# Fitting a nanobody to a YchJ-like protein

How can a binder cover exposed hydrophobic side chains without stranding the charged groups beside them? Burying a nonpolar surface is usually favourable, whereas stripping water from a charge is costly unless a partner replaces it. The target here, a bacterial YchJ-like middle NTF2-like domain-containing protein, mixes both kinds of chemistry across its helices, strands and loops.

Target sequence: MRSRYSAYALNKANYIIDTTHKESPHYLKNKSEWKKEILVFCKSTQFQNLEIIDESVPSKTATVTFIASLLQNGHDITFTEKSTFKKLGEKWLYVSGTKKDGIHFDL

Starting nanobody: QVQLVESGGGLVQAGDSLTLSCAASGRTSILQYMGWFRQHPGKEREFVASIRLIAGATYYADSVKGRFTISRDDVKNMVYLQMNSLKPEDTAVYYCAAAVLLNPILKESDAKYWGQGTQVTVSS

Predicted complex (target, then binder):
């Protein structure tokens, strides 16, 4: 999770694409349009902080719960997410997440 | 802030067509996704359709595939839901939704902004 957060903050769209599982609803075959979406989001967003509040790493599936503190054009869009990752070979790939707006320590 | 206003709801007969519109205003340049949900009486809101505003990819609930089409007008910040071959089961309040994160809108928690809703009633 921390590497993907840093990739967003550093406009590293290819890293986000390369670490997204093909079965993810985020996944697009049209890489050039997907990269464009990511870069628009990165340019409009100030990445202020990341707080990991829970992790579970069973054998081939992991969950990470985090709080991302973000601003878009001066507006607070902070959210909490429980993300699921799946292992493919030696890599952990992002699959999906459940989100709530704001700070939520209970999920 | 983003405001969403739906229009185009009404009473129609089974088999008819209807087009819903959603106008987005405010900080629309940060929007990544827009979509439609519906709420049947006494039930939770359910996903209908959504669109990636930049890439144009679309998503549909199984119950509406082949009958409903979501489209956009980038210049006007408008999203449309063309509803064909309407059934009494399509009777619901339809809500426009929008999101600013990179999650496709596929469930209620994916959306950040909501419209006030427009009633669609399909009589048999």
């Amino acid at each position: 999770m921390r590497s993907r957060y840093s990739a967003y903050a550093l406009n590293k769209a290819n890293y986000i694409i390369d670490t997204t599982h093909k079965e993810s609803p985020h996944y697009l075959k049209n890489k050039s349009e997907w990269k464009k979406e990511i870069l628009v989001f990165c340019k409009s967003t100030q990445f202020q902080n990341l707080e990991i509040i829970d992790e579970s790493v069973p054998s081939k599936t992991a969950t990470v719960t985090f709080i991302a503190s973000l601003l878009q054009n001066g507006h607070d869009i902070t959210f909490t997410e429980k993300s699921t990752f799946k292992k493919l070979g030696e890599k952990w790939l992002y699959v999906s997440g459940t989100k709530k707006d704001g700070i939520h320590f209970d999920l | 802030q983003v405001q969403l206003v739906e229009s185009g709801g009404g009473l129609v007969q089974a088999g008819d067509s209807l087009t819903l519109s959603c106008a987005a205003s405010g900080r629309t340049s940060i929007l990544q996704y827009m979509g439609w949900f519906r709420q049947h009486p006494g039930k939770e809101r359910e996903f209908v359709a959504s669109i990636r505003l930049i890439a144009g990819a679309t998503y549909y609930a199984d119950s509406v595939k082949g009958r409903f089409t979501i489209s956009r007008d980038d210049v006007k910040n408008m999203v449309y839901l063309q509803m064909n071959s309407l059934k009494p089961e399509d009777t619901a309040v339809y809500y426009c939704a929008a999101a600013v994160l990179l999650n496709p809108i596929l469930k209620e928690s994916d959306a950040k902004y909501w419209g006030q809703g427009t009633q669609v009633t399909v009589s048999s």

All structures and binding effects described here are computed, and none has been measured. Each variant makes substitutions in the template, meaning the best binder so far. Numbering runs sequentially along each chain and follows no antibody scheme.

## Variant 1

What happens when binder leucine 102, in CDR3, changes to aspartate?

Result: Predicted binding is reduced, and no reliable bound arrangement emerges. In the template, Leu102 nestles against target Tyr8, Glu37, Ile38 and Phe41. Aspartate would bring a negative charge into this largely nonpolar pocket, next to an acidic residue, which probably explains the loss.

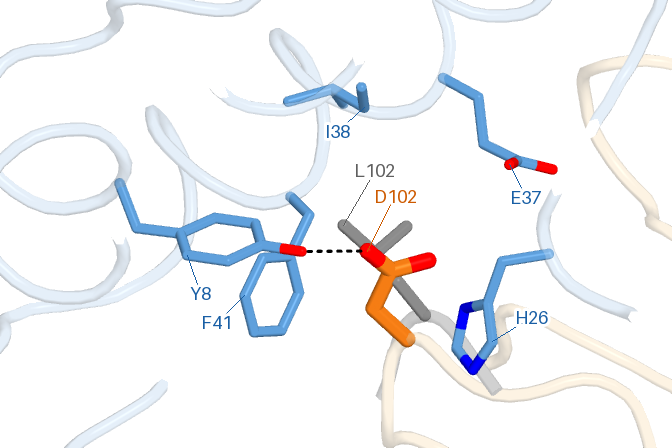
Leucine 102 to aspartate, with the old side chain gray, the new one orange, and target Tyr8, His26, Glu37, Ile38 and Phe41 blue. Each close-up shows one of several predicted models, with close polar atoms joined by dashes; a bond that most other predictions lack is treated as absent in the text.

## Variant 2

What follows from changing both leucine 101 and leucine 102 to phenylalanine?

Result: The variant comes out behind in the prediction and cannot be placed confidently on the target. Binder Leu101 ordinarily touches target Phe41, Phe79 and Lys99, while its neighbour occupies the pocket. The rigid rings may fit poorly despite being hydrophobic, though either substitution could be responsible.

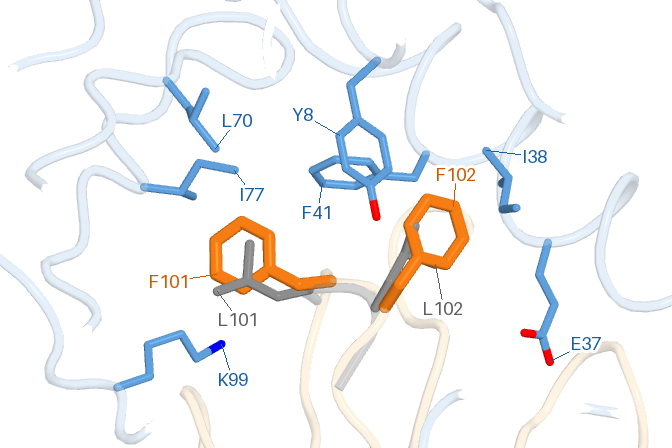
Leucines 101 and 102 to phenylalanine, among target Tyr8, Ile38, Phe41 and Lys99.

## Variant 3

How does CDR1 respond to threonine 28 to serine with glutamine 32 to phenylalanine?

Result: Predicted binding is improved, and both substitutions enter the template. Binder Gln32 only grazes the target helix, whereas Phe32 rests against its Val40 and Phe41, a natural match for an aromatic ring. Binder Ser28 hydrogen-bonds to target His75 and, through its backbone, Asn73, where threonine has no lasting contact. Either change may contribute.

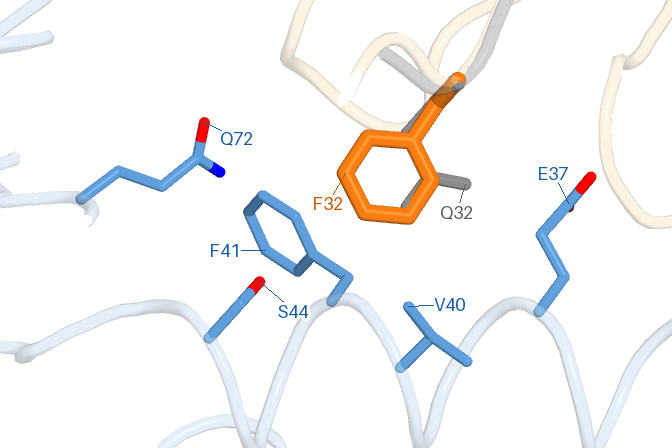
Glutamine 32 to phenylalanine, beside target Glu37, Val40 and Phe41.

## Variant 4

What is the effect of tyrosine 33 to alanine in CDR1 with isoleucine 54 to arginine in CDR2?

Result: Predicted binding is essentially unchanged, so the template stays. Binder Tyr33 has little target contact to lose. Binder Arg54 gives up target Lys36 but still lies against Glu37 and Val40, so its long carbon stem may partly stand in for isoleucine.

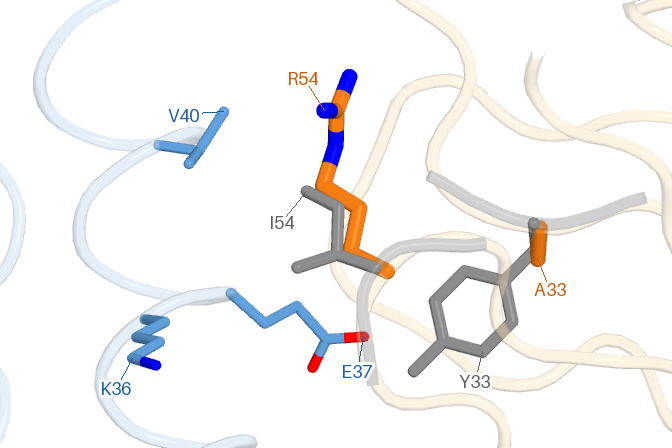
Isoleucine 54 to arginine and tyrosine 33 to alanine, with target Lys36, Glu37 and Val40.

## Variant 5

What do leucine 101 to tryptophan and serine 109 to glycine do in CDR3?

Result: The variant is predicted to bind more tightly and becomes the template. Binder Trp101 leaves target Phe41, keeps Phe79 and Lys99, reaches Asp101 and hydrogen-bonds to the Ile77 backbone. Tryptophan offers both a broad ring and a hydrogen-bond donor. Binder position 109 remains marginal, making tryptophan the likelier contributor, although it is not tested alone.

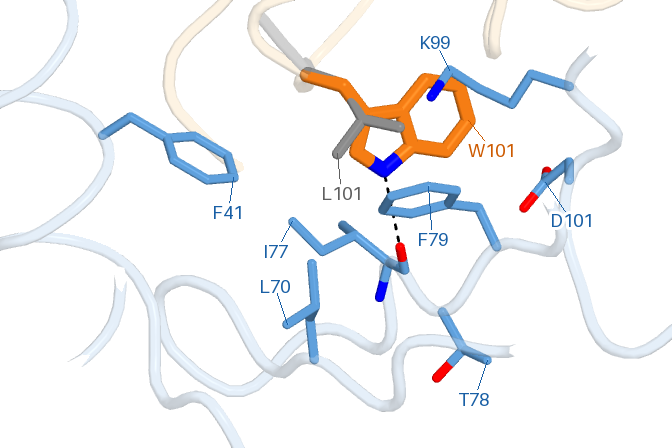
Leucine 101 to tryptophan, among target Phe41, Ile77, Phe79, Lys99 and Asp101.

## Variant 6

How does glycine 109 to tryptophan fare alongside lysine 112 to histidine?

Result: Predicted affinity decreases. Binder Trp109 gains contact with target Thr98, but binder His112, though still touching target Asp101, lacks lysine's salt bridge to it. Histidine is shorter and mostly uncharged, so the missing charge pair is a plausible cause, as is the added bulk in CDR3.

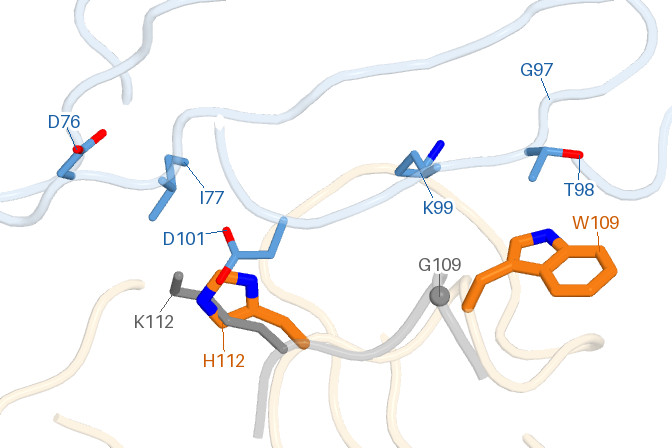
Lysine 112 to histidine and glycine 109 to tryptophan, with target Thr98, Lys99 and Asp101.

## Variant 7

What comes of changing proline 104 to alanine in CDR3?

Result: The substitution is predicted to strengthen binding and is carried forward. Proline sits against target Pro25 and His26, while alanine merely brushes His26 and Lys99. Elsewhere, binder Trp101 gains packing against target Ile77. Removing proline's constraining ring may let the loop settle better, since the local contacts alone do not explain the gain.

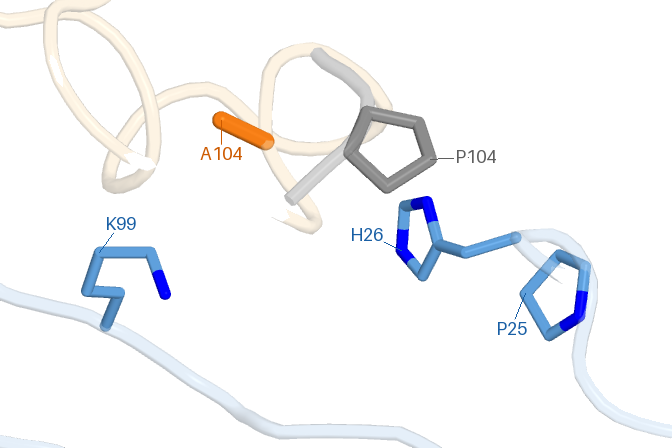
Proline 104 to alanine, near target Pro25, His26 and Lys99.

## Variant 8

What happens with serine 28 to proline in CDR1 and valine 100 to threonine in CDR3?

Result: The pair is predicted to weaken binding. Binder Pro28 loses serine's contact with target His75. Binder Thr100 stays against target Ile77 and gains a backbone hydrogen bond to Gln72, while binder Ile30 loses its own bond there. Placing a hydroxyl against nonpolar isoleucine may be costly.

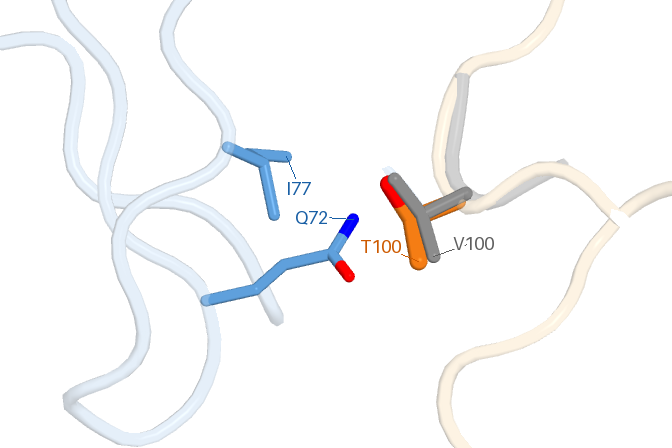
Valine 100 to threonine, beside target Gln72 and Ile77.

## Variant 9

How do isoleucine 54 to leucine and, in CDR3, aspartate 110 to threonine affect the design?

Result: It is predicted to bind more weakly. Binder Leu54 keeps target Glu37 and Val40 but loses Lys36. Binder Thr110 meets target Lys99, without aspartate's complementary charge, and binder Lys107 loses its hydrogen bond to the target Gly97 backbone. Variant 4 tolerates losing the Lys36 contact, so that alone seems insufficient.

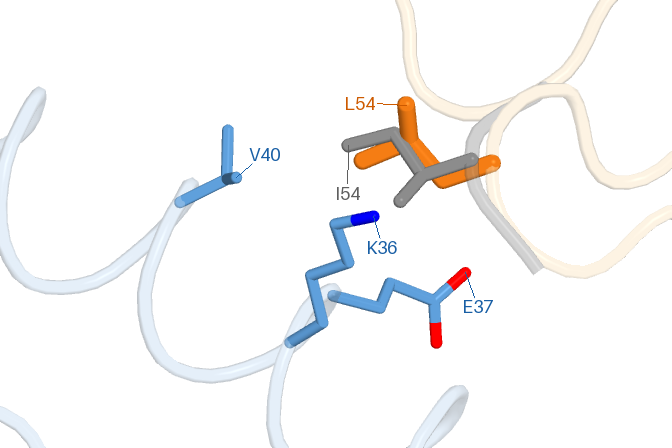
Isoleucine 54 to leucine, against target Lys36, Glu37 and Val40.

## Variant 10

What about serine 28 to methionine with leucine 106 to glutamate in CDR3?

Result: Predicted binding is reduced. Both positions keep their target partners, His75 and Pro25 respectively, although binder Trp101 loses packing against target Ile77. Glutamate probably suits proline's nonpolar ring less well than leucine does, but the two effects cannot be separated.

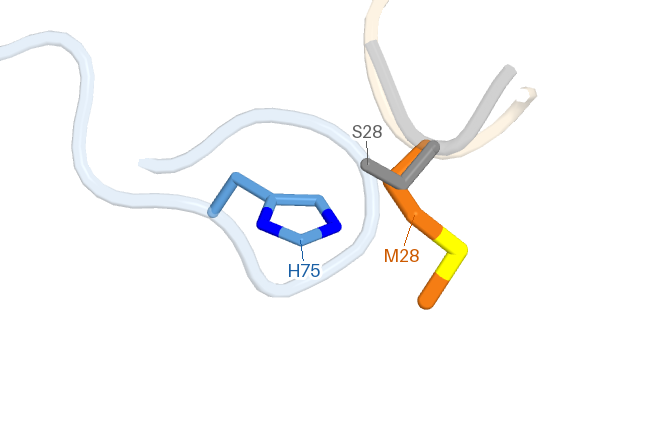
Serine 28 to methionine, beside target His75.

## Variant 11

What does alanine 55 to asparagine do in CDR2?

Result: This variant comes out behind in the prediction. Alanine fits against target Glu33, whereas asparagine only skims Glu33 and Leu28. The neighbouring binder Ile54 also loses target Val40, suggesting that the larger, polar side chain shifts the loop off a useful hydrophobic contact.

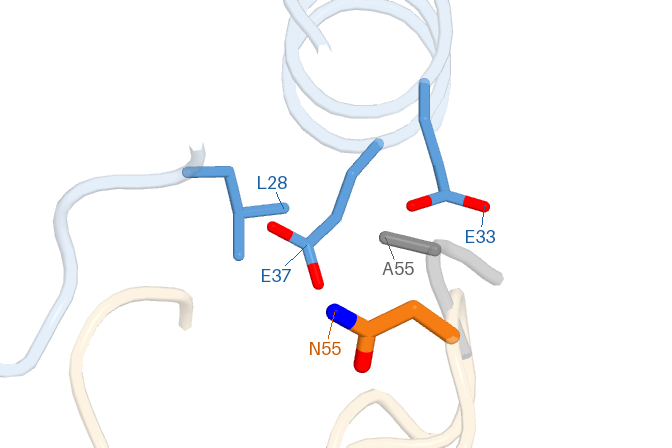
Alanine 55 to asparagine, near target Leu28, Glu33 and Glu37.

## Variant 12

How does the design respond to alanine 104 to tyrosine?

Result: Predicted affinity decreases sharply. Tyrosine adds packing against target Pro25 and His26 and a backbone hydrogen bond to the latter. However, binder Ala55 loses target Glu33, and binder Lys107 loses target Gly97. The large ring may gain its local contacts at the expense of the overall fit.

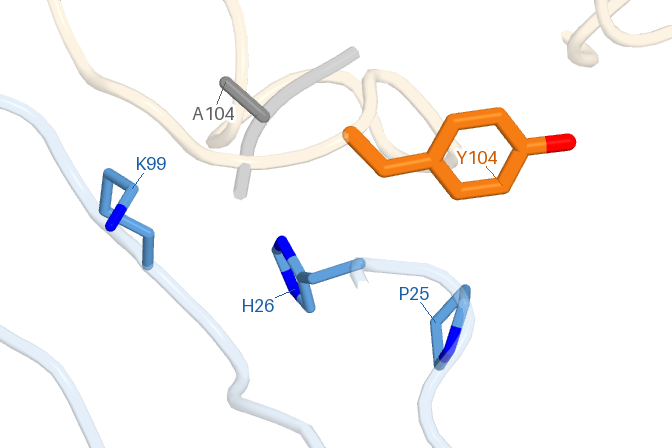
Alanine 104 to tyrosine, with target Pro25, His26 and Lys99.

## Variant 13

What is the effect of alanine 104 to glutamate?

Result: Predicted binding is reduced. Glutamate presses against target His26, and binder Trp101 loses its packing with target Ile77. Proline, tyrosine and glutamate all touch the target more than alanine does, yet all trail it, suggesting that this position favours a small side chain.

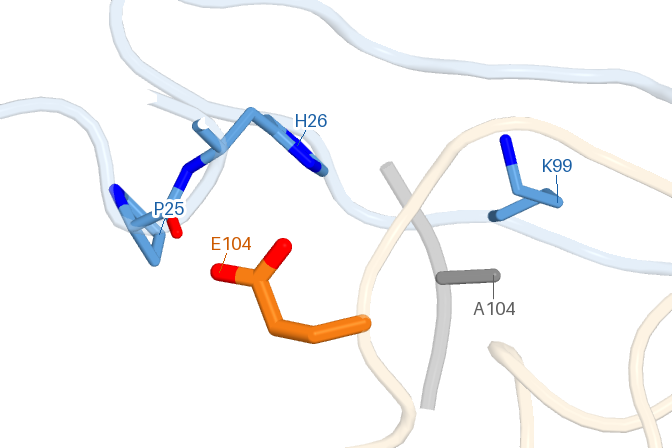
Alanine 104 to glutamate, with target Pro25, His26 and Lys99.

## Variant 14

What follows from changing isoleucine 54 to threonine?

Result: The variant is predicted to bind much more weakly. Threonine hydrogen-bonds to target Glu37 but no longer reaches Lys36 or Val40. Arginine and leucine both retain Val40 in variants that fare better, so nonpolar reach along this helix probably matters more than the new bond.

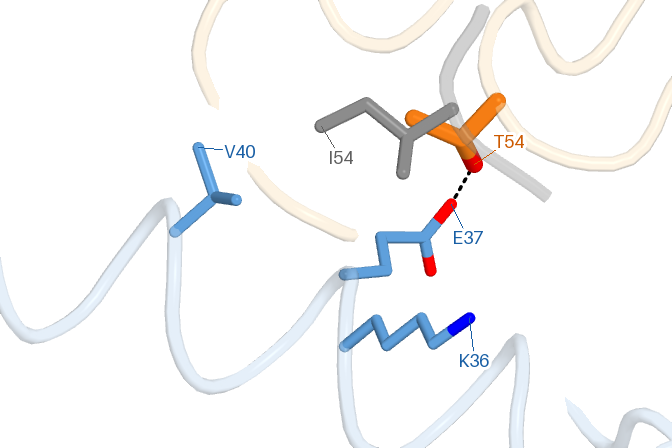
Isoleucine 54 to threonine, against target Lys36, Glu37 and Val40.

## Variant 15

How does isoleucine 30 to valine in CDR1 combine with leucine 102 to methionine?

Result: Predicted binding stays about level, and neither substitution is kept. Binder Val30 preserves the backbone hydrogen bond to target Gln72. Binder Met102 contacts the same pocket as leucine and adds a backbone hydrogen bond to target Lys99. A flexible, nonpolar side chain of similar size appears acceptable here.

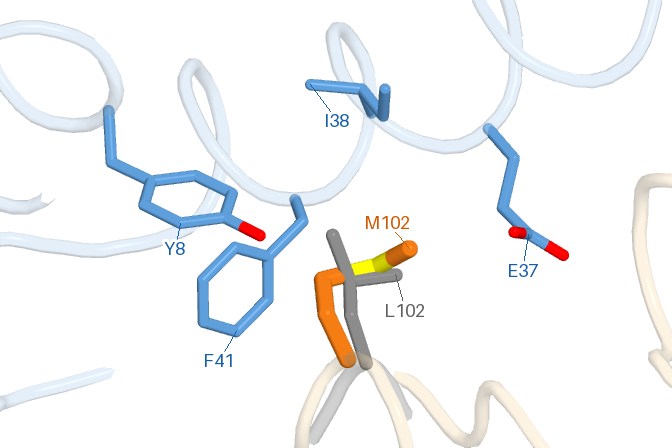
Leucine 102 to methionine, among target Tyr8, Glu37, Ile38 and Phe41.

## Variant 16

What happens with arginine 52 to isoleucine in CDR2 and glycine 109 to histidine?

Result: Predicted binding is greatly reduced, leaving no trustworthy model of the complex. In the template, binder Arg52 forms a salt bridge with target Glu37, hydrogen-bonds to the His26 backbone and lies against Leu28. Isoleucine can supply neither polar interaction. That is the likely cause, although histidine at the peripheral position 109 may contribute.

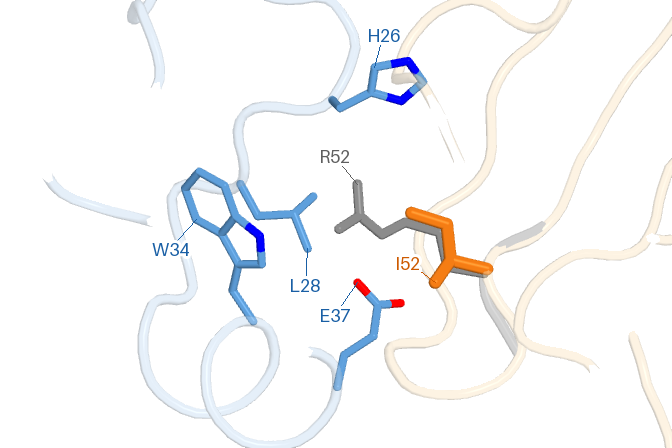
Arginine 52 to isoleucine, overlaid on the template's pose, with target His26, Leu28, Trp34 and Glu37.

## Variant 17

What do asparagine 103 to glycine and aspartate 110 to tyrosine do in CDR3?

Result: Together they are predicted to weaken binding. Glycine gives up asparagine's packing against target His26 and Tyr94. Binder Tyr110 reaches target His26, Gly97 and Lys99 and bonds to the Gly97 backbone, while binder Lys107 loses its bond there. The new contacts may fail to offset those losses and a looser loop.

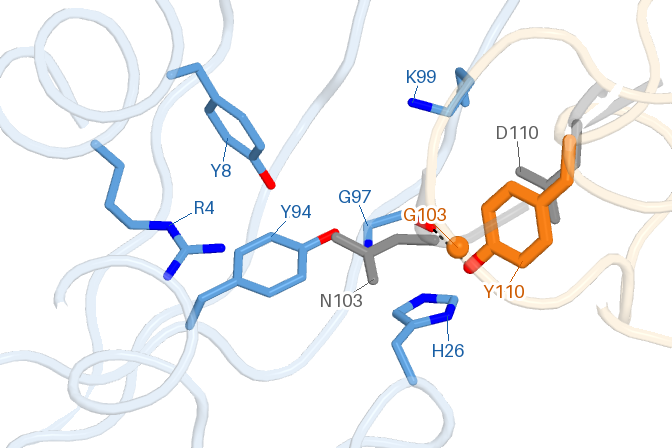
Asparagine 103 to glycine and aspartate 110 to tyrosine, near target His26, Tyr94, Gly97 and Lys99.

## Variant 18

What does serine 28 to proline do on its own?

Result: Predicted affinity is about the same, and the template keeps serine. Proline maintains contact with target His75 and adds a backbone hydrogen bond to Asn73. This points to valine 100 to threonine, alone or in combination, as the source of the loss in variant 8.

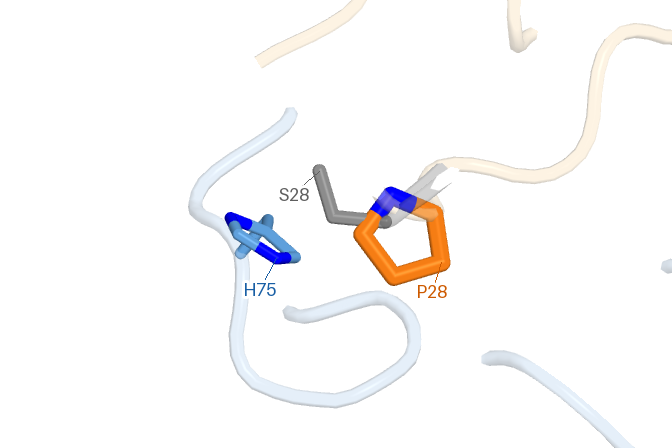
Serine 28 to proline, beside target His75.

## The best design

Variant 7 is the best overall. It carries threonine 28 to serine, glutamine 32 to phenylalanine, leucine 101 to tryptophan, proline 104 to alanine and serine 109 to glycine. It comes out far ahead of the starting nanobody in the prediction, with moderate confidence in the modelled interface.

Final sequence: QVQLVESGGGLVQAGDSLTLSCAASGRSSILFYMGWFRQHPGKEREFVASIRLIAGATYYADSVKGRFTISRDDVKNMVYLQMNSLKPEDTAVYYCAAAVWLNAILKEGDAKYWGQGTQVTVSS

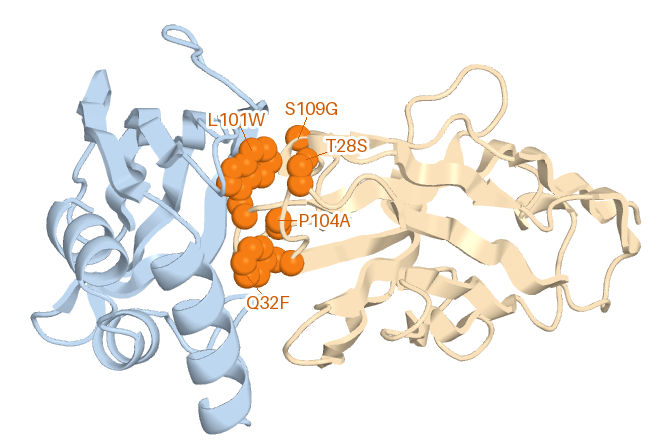
The whole final complex, with the target pale blue, the binder pale orange and the substituted side chains as orange spheres.

## What this target wants from a binder

The predictions favour a hydrophobic centre. Leucine or methionine at binder position 102 fits the pocket of target Tyr8, Glu37, Ile38 and Phe41. Binder Phe32 and Ile54 cover the helix around target Val40, while binder Val100 and Trp101 cover target Ile77, with tryptophan also reaching Phe79.

Around that centre, they favour keeping charges paired: binder Arg52 with target Glu37, and binder Lys112 with target Asp101. Alanine does best among the residues tried at binder positions 55 and 104, and position 28 accepts serine or proline.

Single substitutions argue against a negative charge at binder position 102, a short polar residue at 54, and larger side chains at 55 or 104. Paired substitutions warn, less directly, against phenylalanines at both 101 and 102, a hydroxyl at 100, and removing either salt bridge. Added contacts alone do not assure tighter predicted binding, so each should be weighed against what it displaces.